The target is a bacterial ASCH domain-containing protein.

Target sequence: MTMKYSVPTLVVNIKQQFFAAILAQPRRKFIEYRDLTDYWETRLAKVGKPPFNLRLLNGMTPPVPEATVRVTKVVRKKRSKTIELHLGKVLNVKHWDRKKECPKR

Starting nanobody, numbered sequentially along the chain: QVQLQESGGGLVQAGGSLRLSCAKSGRTSGTLAVGWFRQAPGKEREFVAAIDWYDDITNYADSVKGRFTILRDKGMNTAYLQMNSLEPEDTAVYYCAAQWFDSLLGEVVLFWGQGTQVTVSS

Folding the sequences together gives this model.
């Protein structure tokens, strides 16, 4: 086979404090939140059911820190109108110093 | 494929206010975030503020927190920077930037406007 099936990826921007928490060691943030809106439902429909990848972009200043994390479960909370993205393995990290928890030049 | 046009710059006395606008046009549906940067003479371009286009999640440089507010109007494809309590140190060319995801190439691209001058006199 000359082609591998690629895992669908959702690309989002995220504040540094939450980006750092998702990559923290030894205690990581394991749930990322989005509002339960038509926009996010449309975005999620395009990637399908878990597992899929979440590509996190920390801000807009180049070189933009980014990380790719597996999403293992999606939970919709209708009362609070939130979507929970349950996070698994960190697959890739760029432009980020995980020990210093800051952007890397 | 995304074009940005800033407006609203000018001359203002210290303590005054200005509102900058950034109109987006072209293929705007891939927009992730819009922000403002500024560059004073002899200095590097620095981050000012950003807003996630589809959520109301904002971020500010420490130097402008409490004085500047970033807003957006999705229907008008326009972002705004409300600048209050202006100081001479805020004098710079202000650039709008849009962080855009190209789903065909799998790439994140940053588009820039041409800038608008803000001058704060004492």
């Amino acid at each position: 086979m000359t082609m591998k099936y690629s895992v669908p990826t959702l690309v989002v921007n995220i504040k540094q404090q939450f980006f750092a928490a998702i990559l923290a060691q030894p205690r990581r943030k394991f749930i990322e939140y989005r509002d339960l809106t038509d926009y996010w439902e449309t975005r999620l429909a395009k990637v399908g059911k878990p597992p899929f990848n979440l590509r996190l972009l920390n801000g807009m200043t180049p070189p933009v820190p980014e990380a790719t994390v597996r999403v293992t479960k999606v939970v919709r909370k209708k009362r609070s109108k939130t979507i929970e993205l349950h996070l698994g393995k960190v697959l890739n990290v760029k432009h980020w110093d995980r020990k210093k928890e800051c952007p890397k030049r | 494929q995304v074009q940005l046009q800033e407006s609203g710059g000018g001359l203002v006395q210290a303590g005054g206010s200005l509102r900058l606008s950034c109109a987006k046009s072209g293929r705007t549906s891939g927009t992730l975030a819009v922000g403002w940067f500024r560059q004073a003479p002899g200095k590097e371009r620095e981050f000012v503020a950003a807003i996630d286009w589809y959520d109301d999640i904002t971020n500010y440089a420490d130097s402008v927190k409490g004085r500047f507010t970033i807003l957006r109007d999705k229907g008008m494809n326009t972002a705004y920077l409300q600048m209050n309590s202006l100081e001479p140190e805020d004098t710079a060319v202000y650039y709008c930037a849009a962080q855009w995801f190209d789903s065909l190439l799998g790439e994140v691209v940053l588009f820039w406007g041409q800038g608008t001058q803000v001058t704060v006199s004492s």

All structures and outcomes here are computed predictions, and none has been measured experimentally.

The first round makes the swap Y54G in the binder's CDR2, and predicted affinity increases. The tyrosine rests against target Y39, whereas glycine only grazes Y39 and W40. In exchange, binder T31 gains a backbone hydrogen bond to target Y39, and binder L32 settles against target V11. Binder D55 trades its salt bridge with target R34 for packing. Removing the ring may let the neighboring loops sit closer, and this design becomes the incumbent.

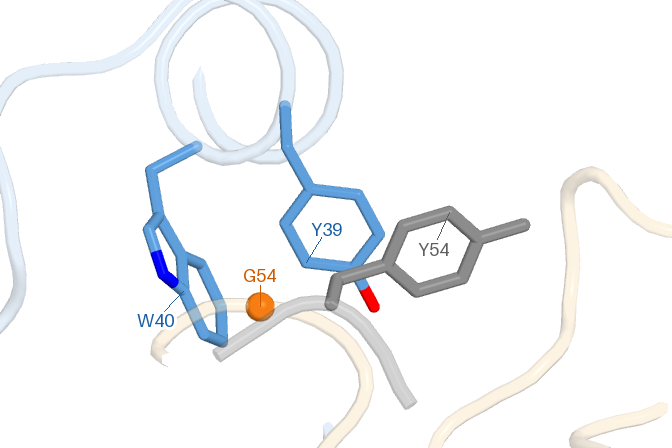
Y54G beside target Y39 and W40, with the old side chain in gray, the new in orange and target residues in blue. These views use one predicted model apiece and draw its polar contacts as dashes; the description keeps to bonds found in a majority of the models.

Next, F101Y and V108P in CDR3 are together predicted to improve binding. Both positions keep their hydrophobic partners, target V11 and L57 respectively. Binder E107 gains a salt bridge to target R55, though it also nears the like-charged target E66. Proline may hold the loop in a useful shape, but neither swap can be credited alone. Both are carried forward.

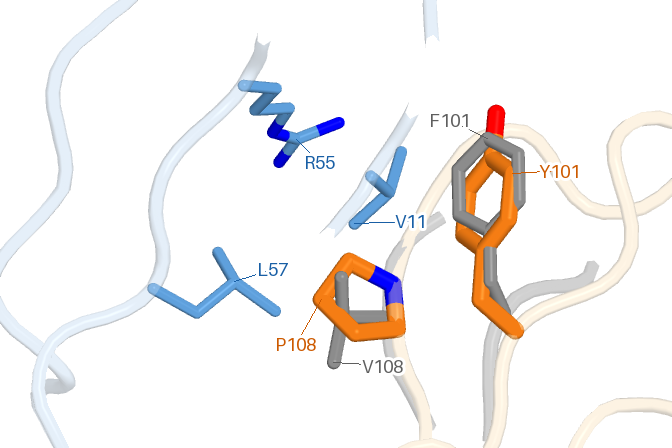
F101Y and V108P with target V11, R55 and L57.

With L32S in CDR1, predicted affinity falls sharply. The incumbent's leucine lightly touches target V11, N13, Y39, R43 and L57, while the serine variant cannot be placed reliably on the target. A small polar group probably suits this largely hydrophobic patch poorly.

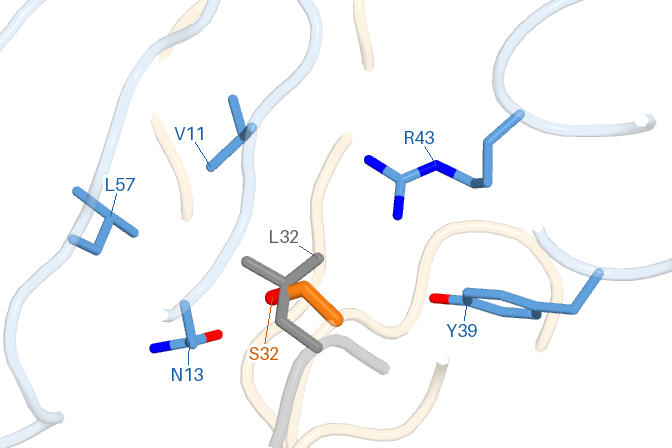
L32S with target V11, N13, Y39, R43 and L57.

Pairing L32D with G106F in CDR3 is predicted to destabilize the complex severely. Again, no dependable binding arrangement emerges. Aspartate brings a charge to the leucine's site, and phenylalanine adds bulk where the glycine backbone hydrogen-bonds to target R55. Either could be responsible.

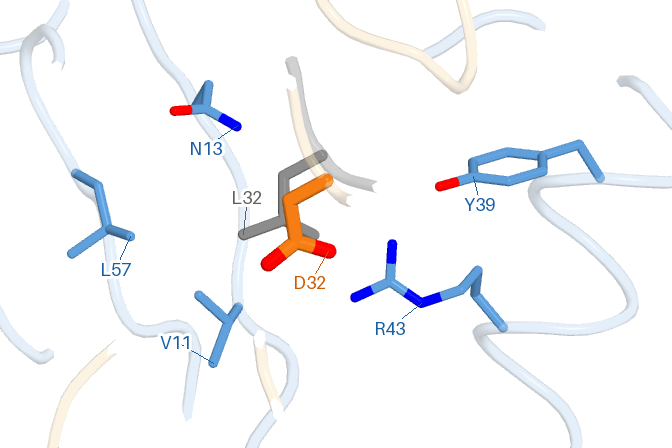
L32D with target V11, N13, Y39, R43 and L57.

The CDR3 swaps Q99R and L110T are predicted to be highly damaging. Glutamine hydrogen-bonds to target N13 and the backbone of G59 while lying against M60, but arginine merely skims this area. Threonine gives up the leucine's contacts with target M60 and P62. Binder A33 and F37 also lose their packing against target M60 and T61 respectively, suggesting a looser hold on that whole loop.

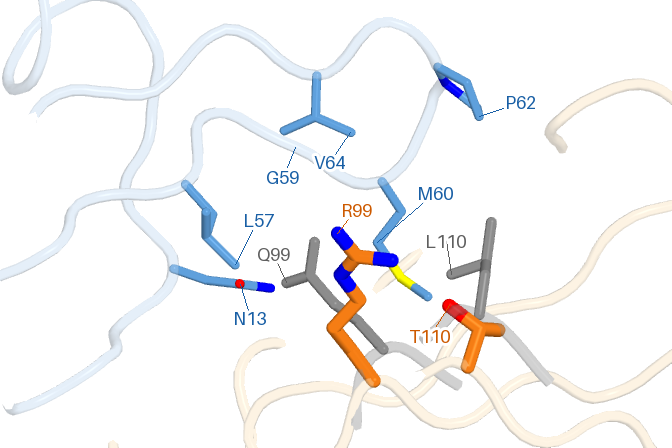
Q99R and L110T with target N13, L57, G59, M60, P62 and V64.

When V34R in CDR1 joins G54H in CDR2, predicted affinity decreases greatly. Binder position 34 hardly reaches target M60 in either form, so arginine's effect may lie within the nanobody's own fold. Histidine packs against target Y39 and W40 and hydrogen-bonds to Y39, and binder D55 regains its salt bridge. However, the backbone bond from binder T31 to target Y39 disappears.

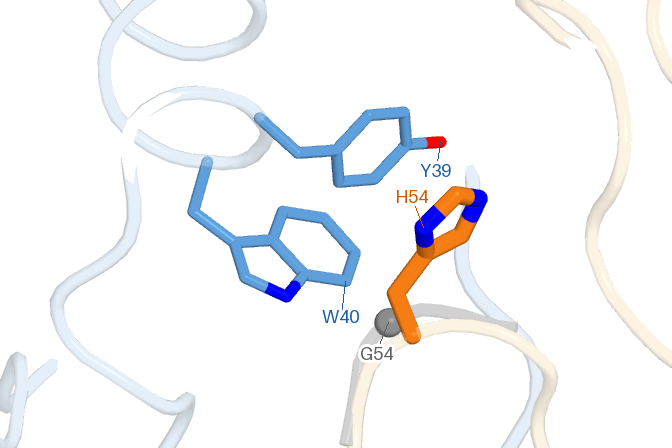
G54H with target Y39 and W40.

On its own, G54V is predicted to impair binding severely. Valine contacts target Y39 and W40 more fully than glycine does, yet binder T31 again loses its backbone bond, and the salt bridge to target R34 passes from binder D52 to D55. Tyrosine, histidine and valine all accompany a similar arrangement, which suggests that a side chain here pushes the loops out of a better position.

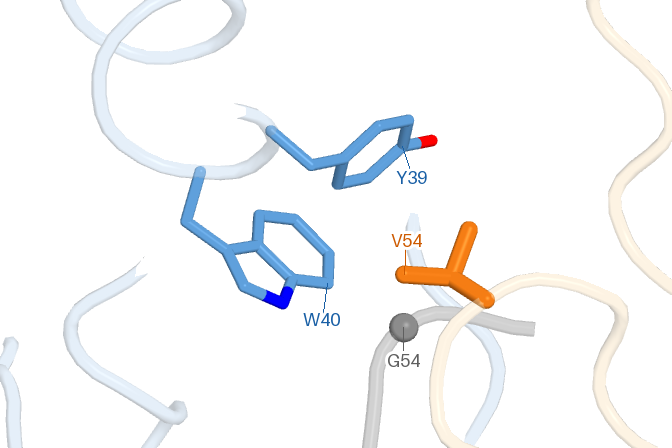
G54V with target Y39 and W40.

The following round combines T31L and V34L in CDR1, and predicted affinity falls. L31 only brushes target Y39, without the threonine's backbone hydrogen bond, and L34 remains at the fringe of target M60. New packing by binder A50 and W53 apparently does not compensate. Changing side chains can thus cost a bond made through the backbone.

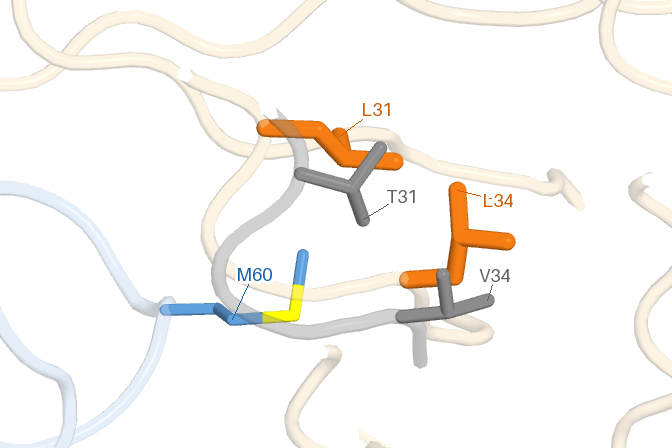
T31L and V34L with target M60.

Together, Q99H and P108Y in CDR3 are predicted to destabilize the complex. Histidine keeps the hydrogen bond to target N13 and the contact with M60, but misses the backbone of G59. Tyrosine reaches target R55 as well as L57, while binder A33 loses its packing on target N13 and M60. Glutamine's amide may be particularly suited to bridging its polar partners, though the loss of proline could also matter.

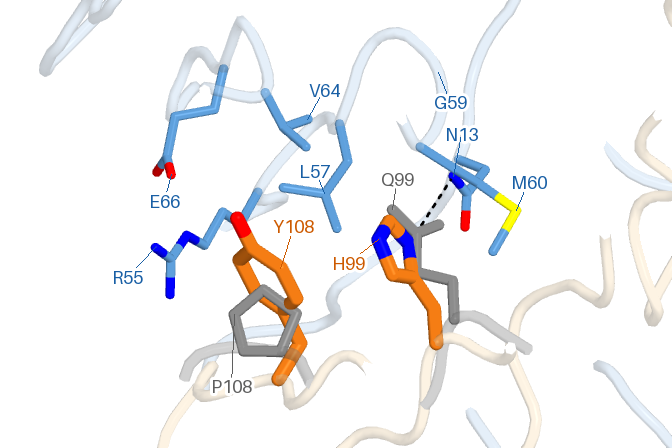
Q99H and P108Y with target N13, R55, L57, G59, M60, V64 and E66.

After D52S in CDR2, predicted affinity decreases. The aspartate forms a salt bridge with target R34, whereas serine finds no lasting partner. Binder D55 takes over the bridge but loses its hydrogen bond to the backbone of target D35, and binder T31 loses its bond to target Y39. The two aspartates do not appear interchangeable.

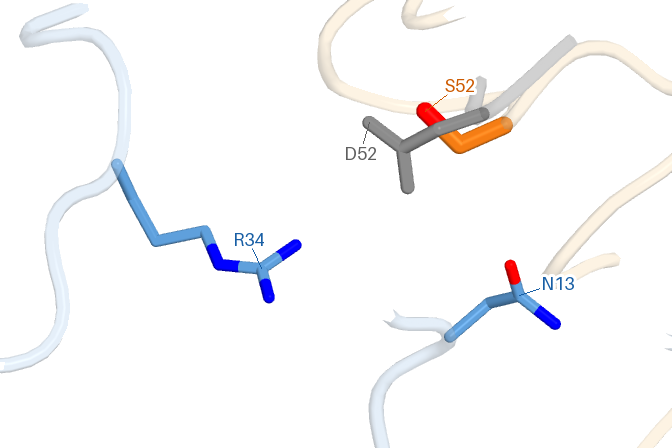
D52S with target N13 and R34.

L32F in CDR1 with G106V in CDR3 is predicted to be very damaging. Phenylalanine presses against target V11, V12, N13 and L57, and valine preserves the backbone bond to target R55. Elsewhere, binder A33, F37 and T58 lose contacts with target M60, T61 and K15 respectively. The added bulk may improve local packing while displacing other parts of the interface.

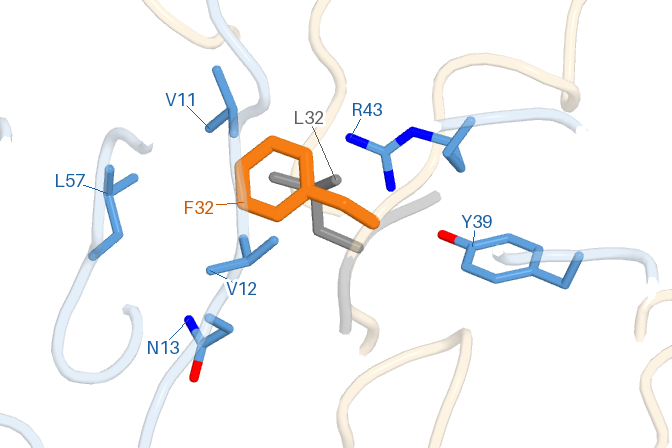
L32F with target V11, V12, N13, Y39, R43 and L57.

The CDR2 pair I57V and N59H is predicted to impair binding greatly. Valine still lies against target K15, and histidine, replacing an asparagine that scarcely meets K15, packs there and hydrogen-bonds to target N13. Binder A33 loses its own contact with N13, but these changes do not readily explain so large a decline.

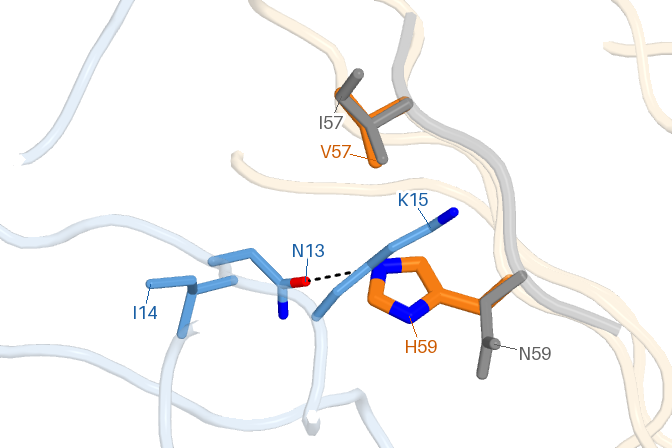
I57V and N59H with target N13, I14 and K15.

D52Y in CDR2 is predicted to be tolerated, leaving affinity about level. Tyrosine gives up the salt bridge to target R34 and lies along target N13, I14 and K15. This packing, which serine does not supply, may offset the loss of both the bridge and binder T31's backbone bond. With no clear gain, the incumbent keeps D52.

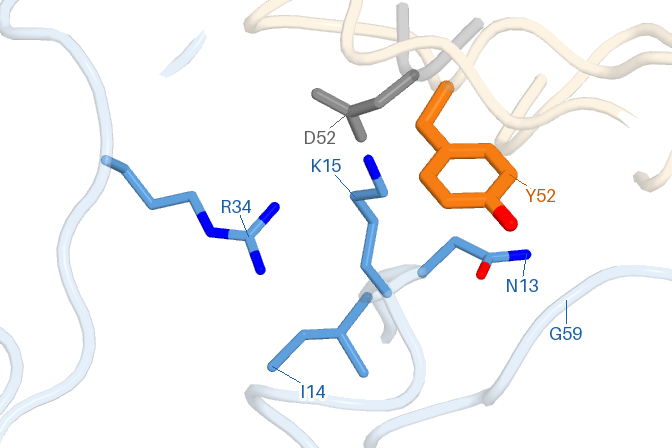
D52Y with target N13, I14, K15, R34 and G59.

With L32V in CDR1 and A97N in CDR3, predicted affinity falls. Valine packs against target V11, V12 and N13, in place of leucine's lighter, wider reach. Binder position 97 stays marginal to target M60. The contacts offer no clear cause; valine's branched shape or the polar asparagine could be unfavorable.

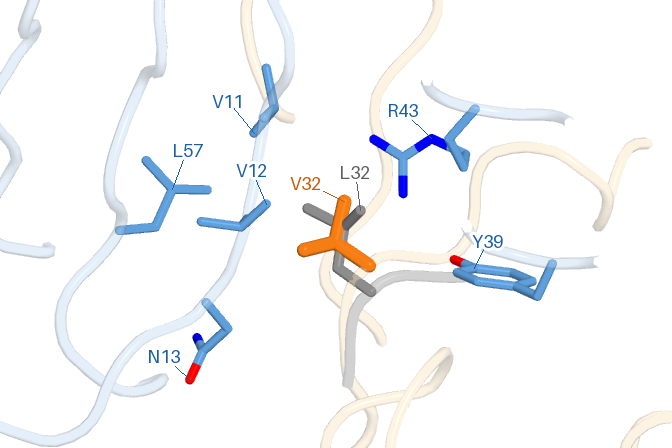
L32V with target V11, V12, N13, Y39, R43 and L57.

Combining Y101L and G106E in CDR3 is predicted to destabilize the complex strongly. Leucine still meets target V11, and glutamate retains the backbone bond to target R55, so the contacts leave the result unexplained. The loop may need an aromatic ring at 101, the backbone freedom of glycine at 106, or both.

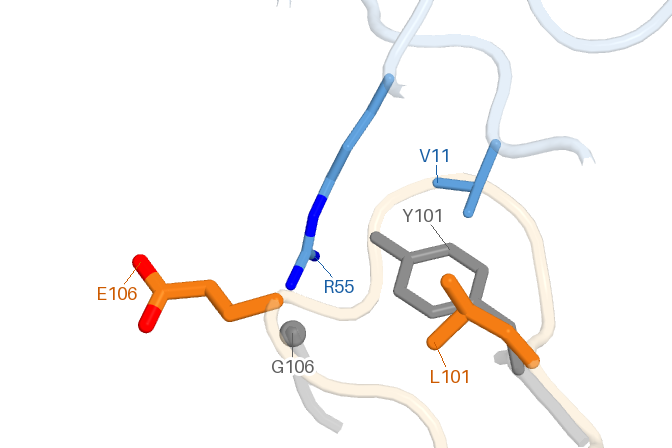
Y101L and G106E with target V11 and R55.

The swap D55Y follows in CDR2, and predicted affinity decreases steeply. Despite sitting near the negative charge of target D35, the aspartate hydrogen-bonds to that residue's backbone and to target W40. Tyrosine packs along target Y33, R34 and D35 but makes neither bond. A new backbone bond from binder G54 to W40 seems an inadequate substitute.

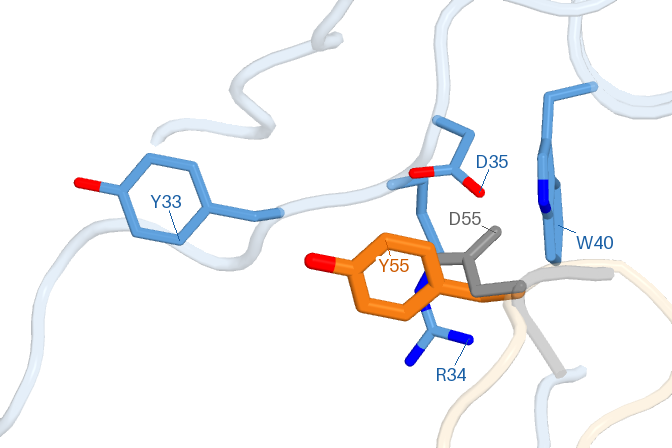
D55Y with target Y33, R34, D35 and W40.

S29D in CDR1 with D56G in CDR2 is predicted to be advantageous. Serine has no persistent target contact, whereas D29 makes a backbone hydrogen bond to target R43. Position 56 has no steady partner before or after, and binder W53 gains packing against target Y39. The aspartate may suit the nearby positive charge, and glycine may relax CDR2, but their contributions cannot be separated. Both swaps are kept.

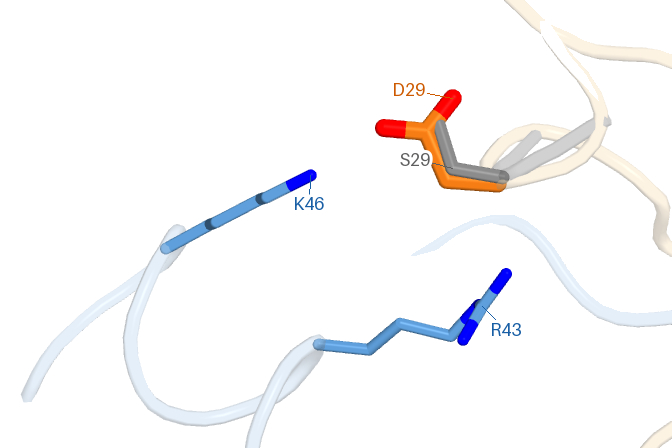
S29D with target R43 and K46.

This incumbent is the best design overall. It carries S29D, Y54G, D56G, F101Y and V108P, and its predicted affinity is far higher than that of the starting nanobody, with a confidently modelled interface.

Final sequence: QVQLQESGGGLVQAGGSLRLSCAKSGRTDGTLAVGWFRQAPGKEREFVAAIDWGDGITNYADSVKGRFTILRDKGMNTAYLQMNSLEPEDTAVYYCAAQWYDSLLGEPVLFWGQGTQVTVSS

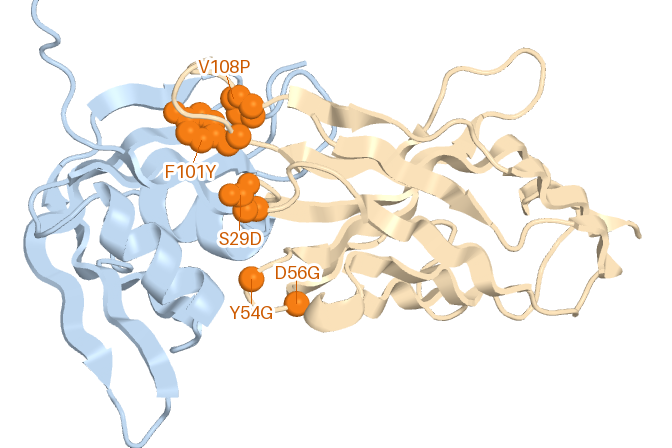
The final complex, with the target in pale blue, the binder in pale orange and side chains that differ from the start as orange spheres.

The predictions favor a binder that covers target V11, L57 and M60 with closely fitting side chains. On the binder, that means leucine at 32, tyrosine at 101 paired with proline at 108, and A33, F37 and L110 against the target loop from M60 to P62. Glutamine at binder 99 adds hydrogen bonds to target N13 and G59, while the G106 backbone and acidic E107 engage target R55.

Around target R34, Y39 and W40, the predictions favor glycine at binder 54 and a hydrogen-bonding aspartate at 55. Binder 52 accepts either a salt-bridging aspartate or a well-packed tyrosine, and aspartate at 29, near target R43, is favored in combination with glycine at 56.

The single swaps argue against a side chain at binder 54, serine at 32 or 52, and tyrosine at 55. Paired swaps caution, less conclusively, against enlarging 34 or 106, replacing Q99, or resizing L32. Extra contacts at one position often come with lower predicted affinity when established contacts elsewhere are lost.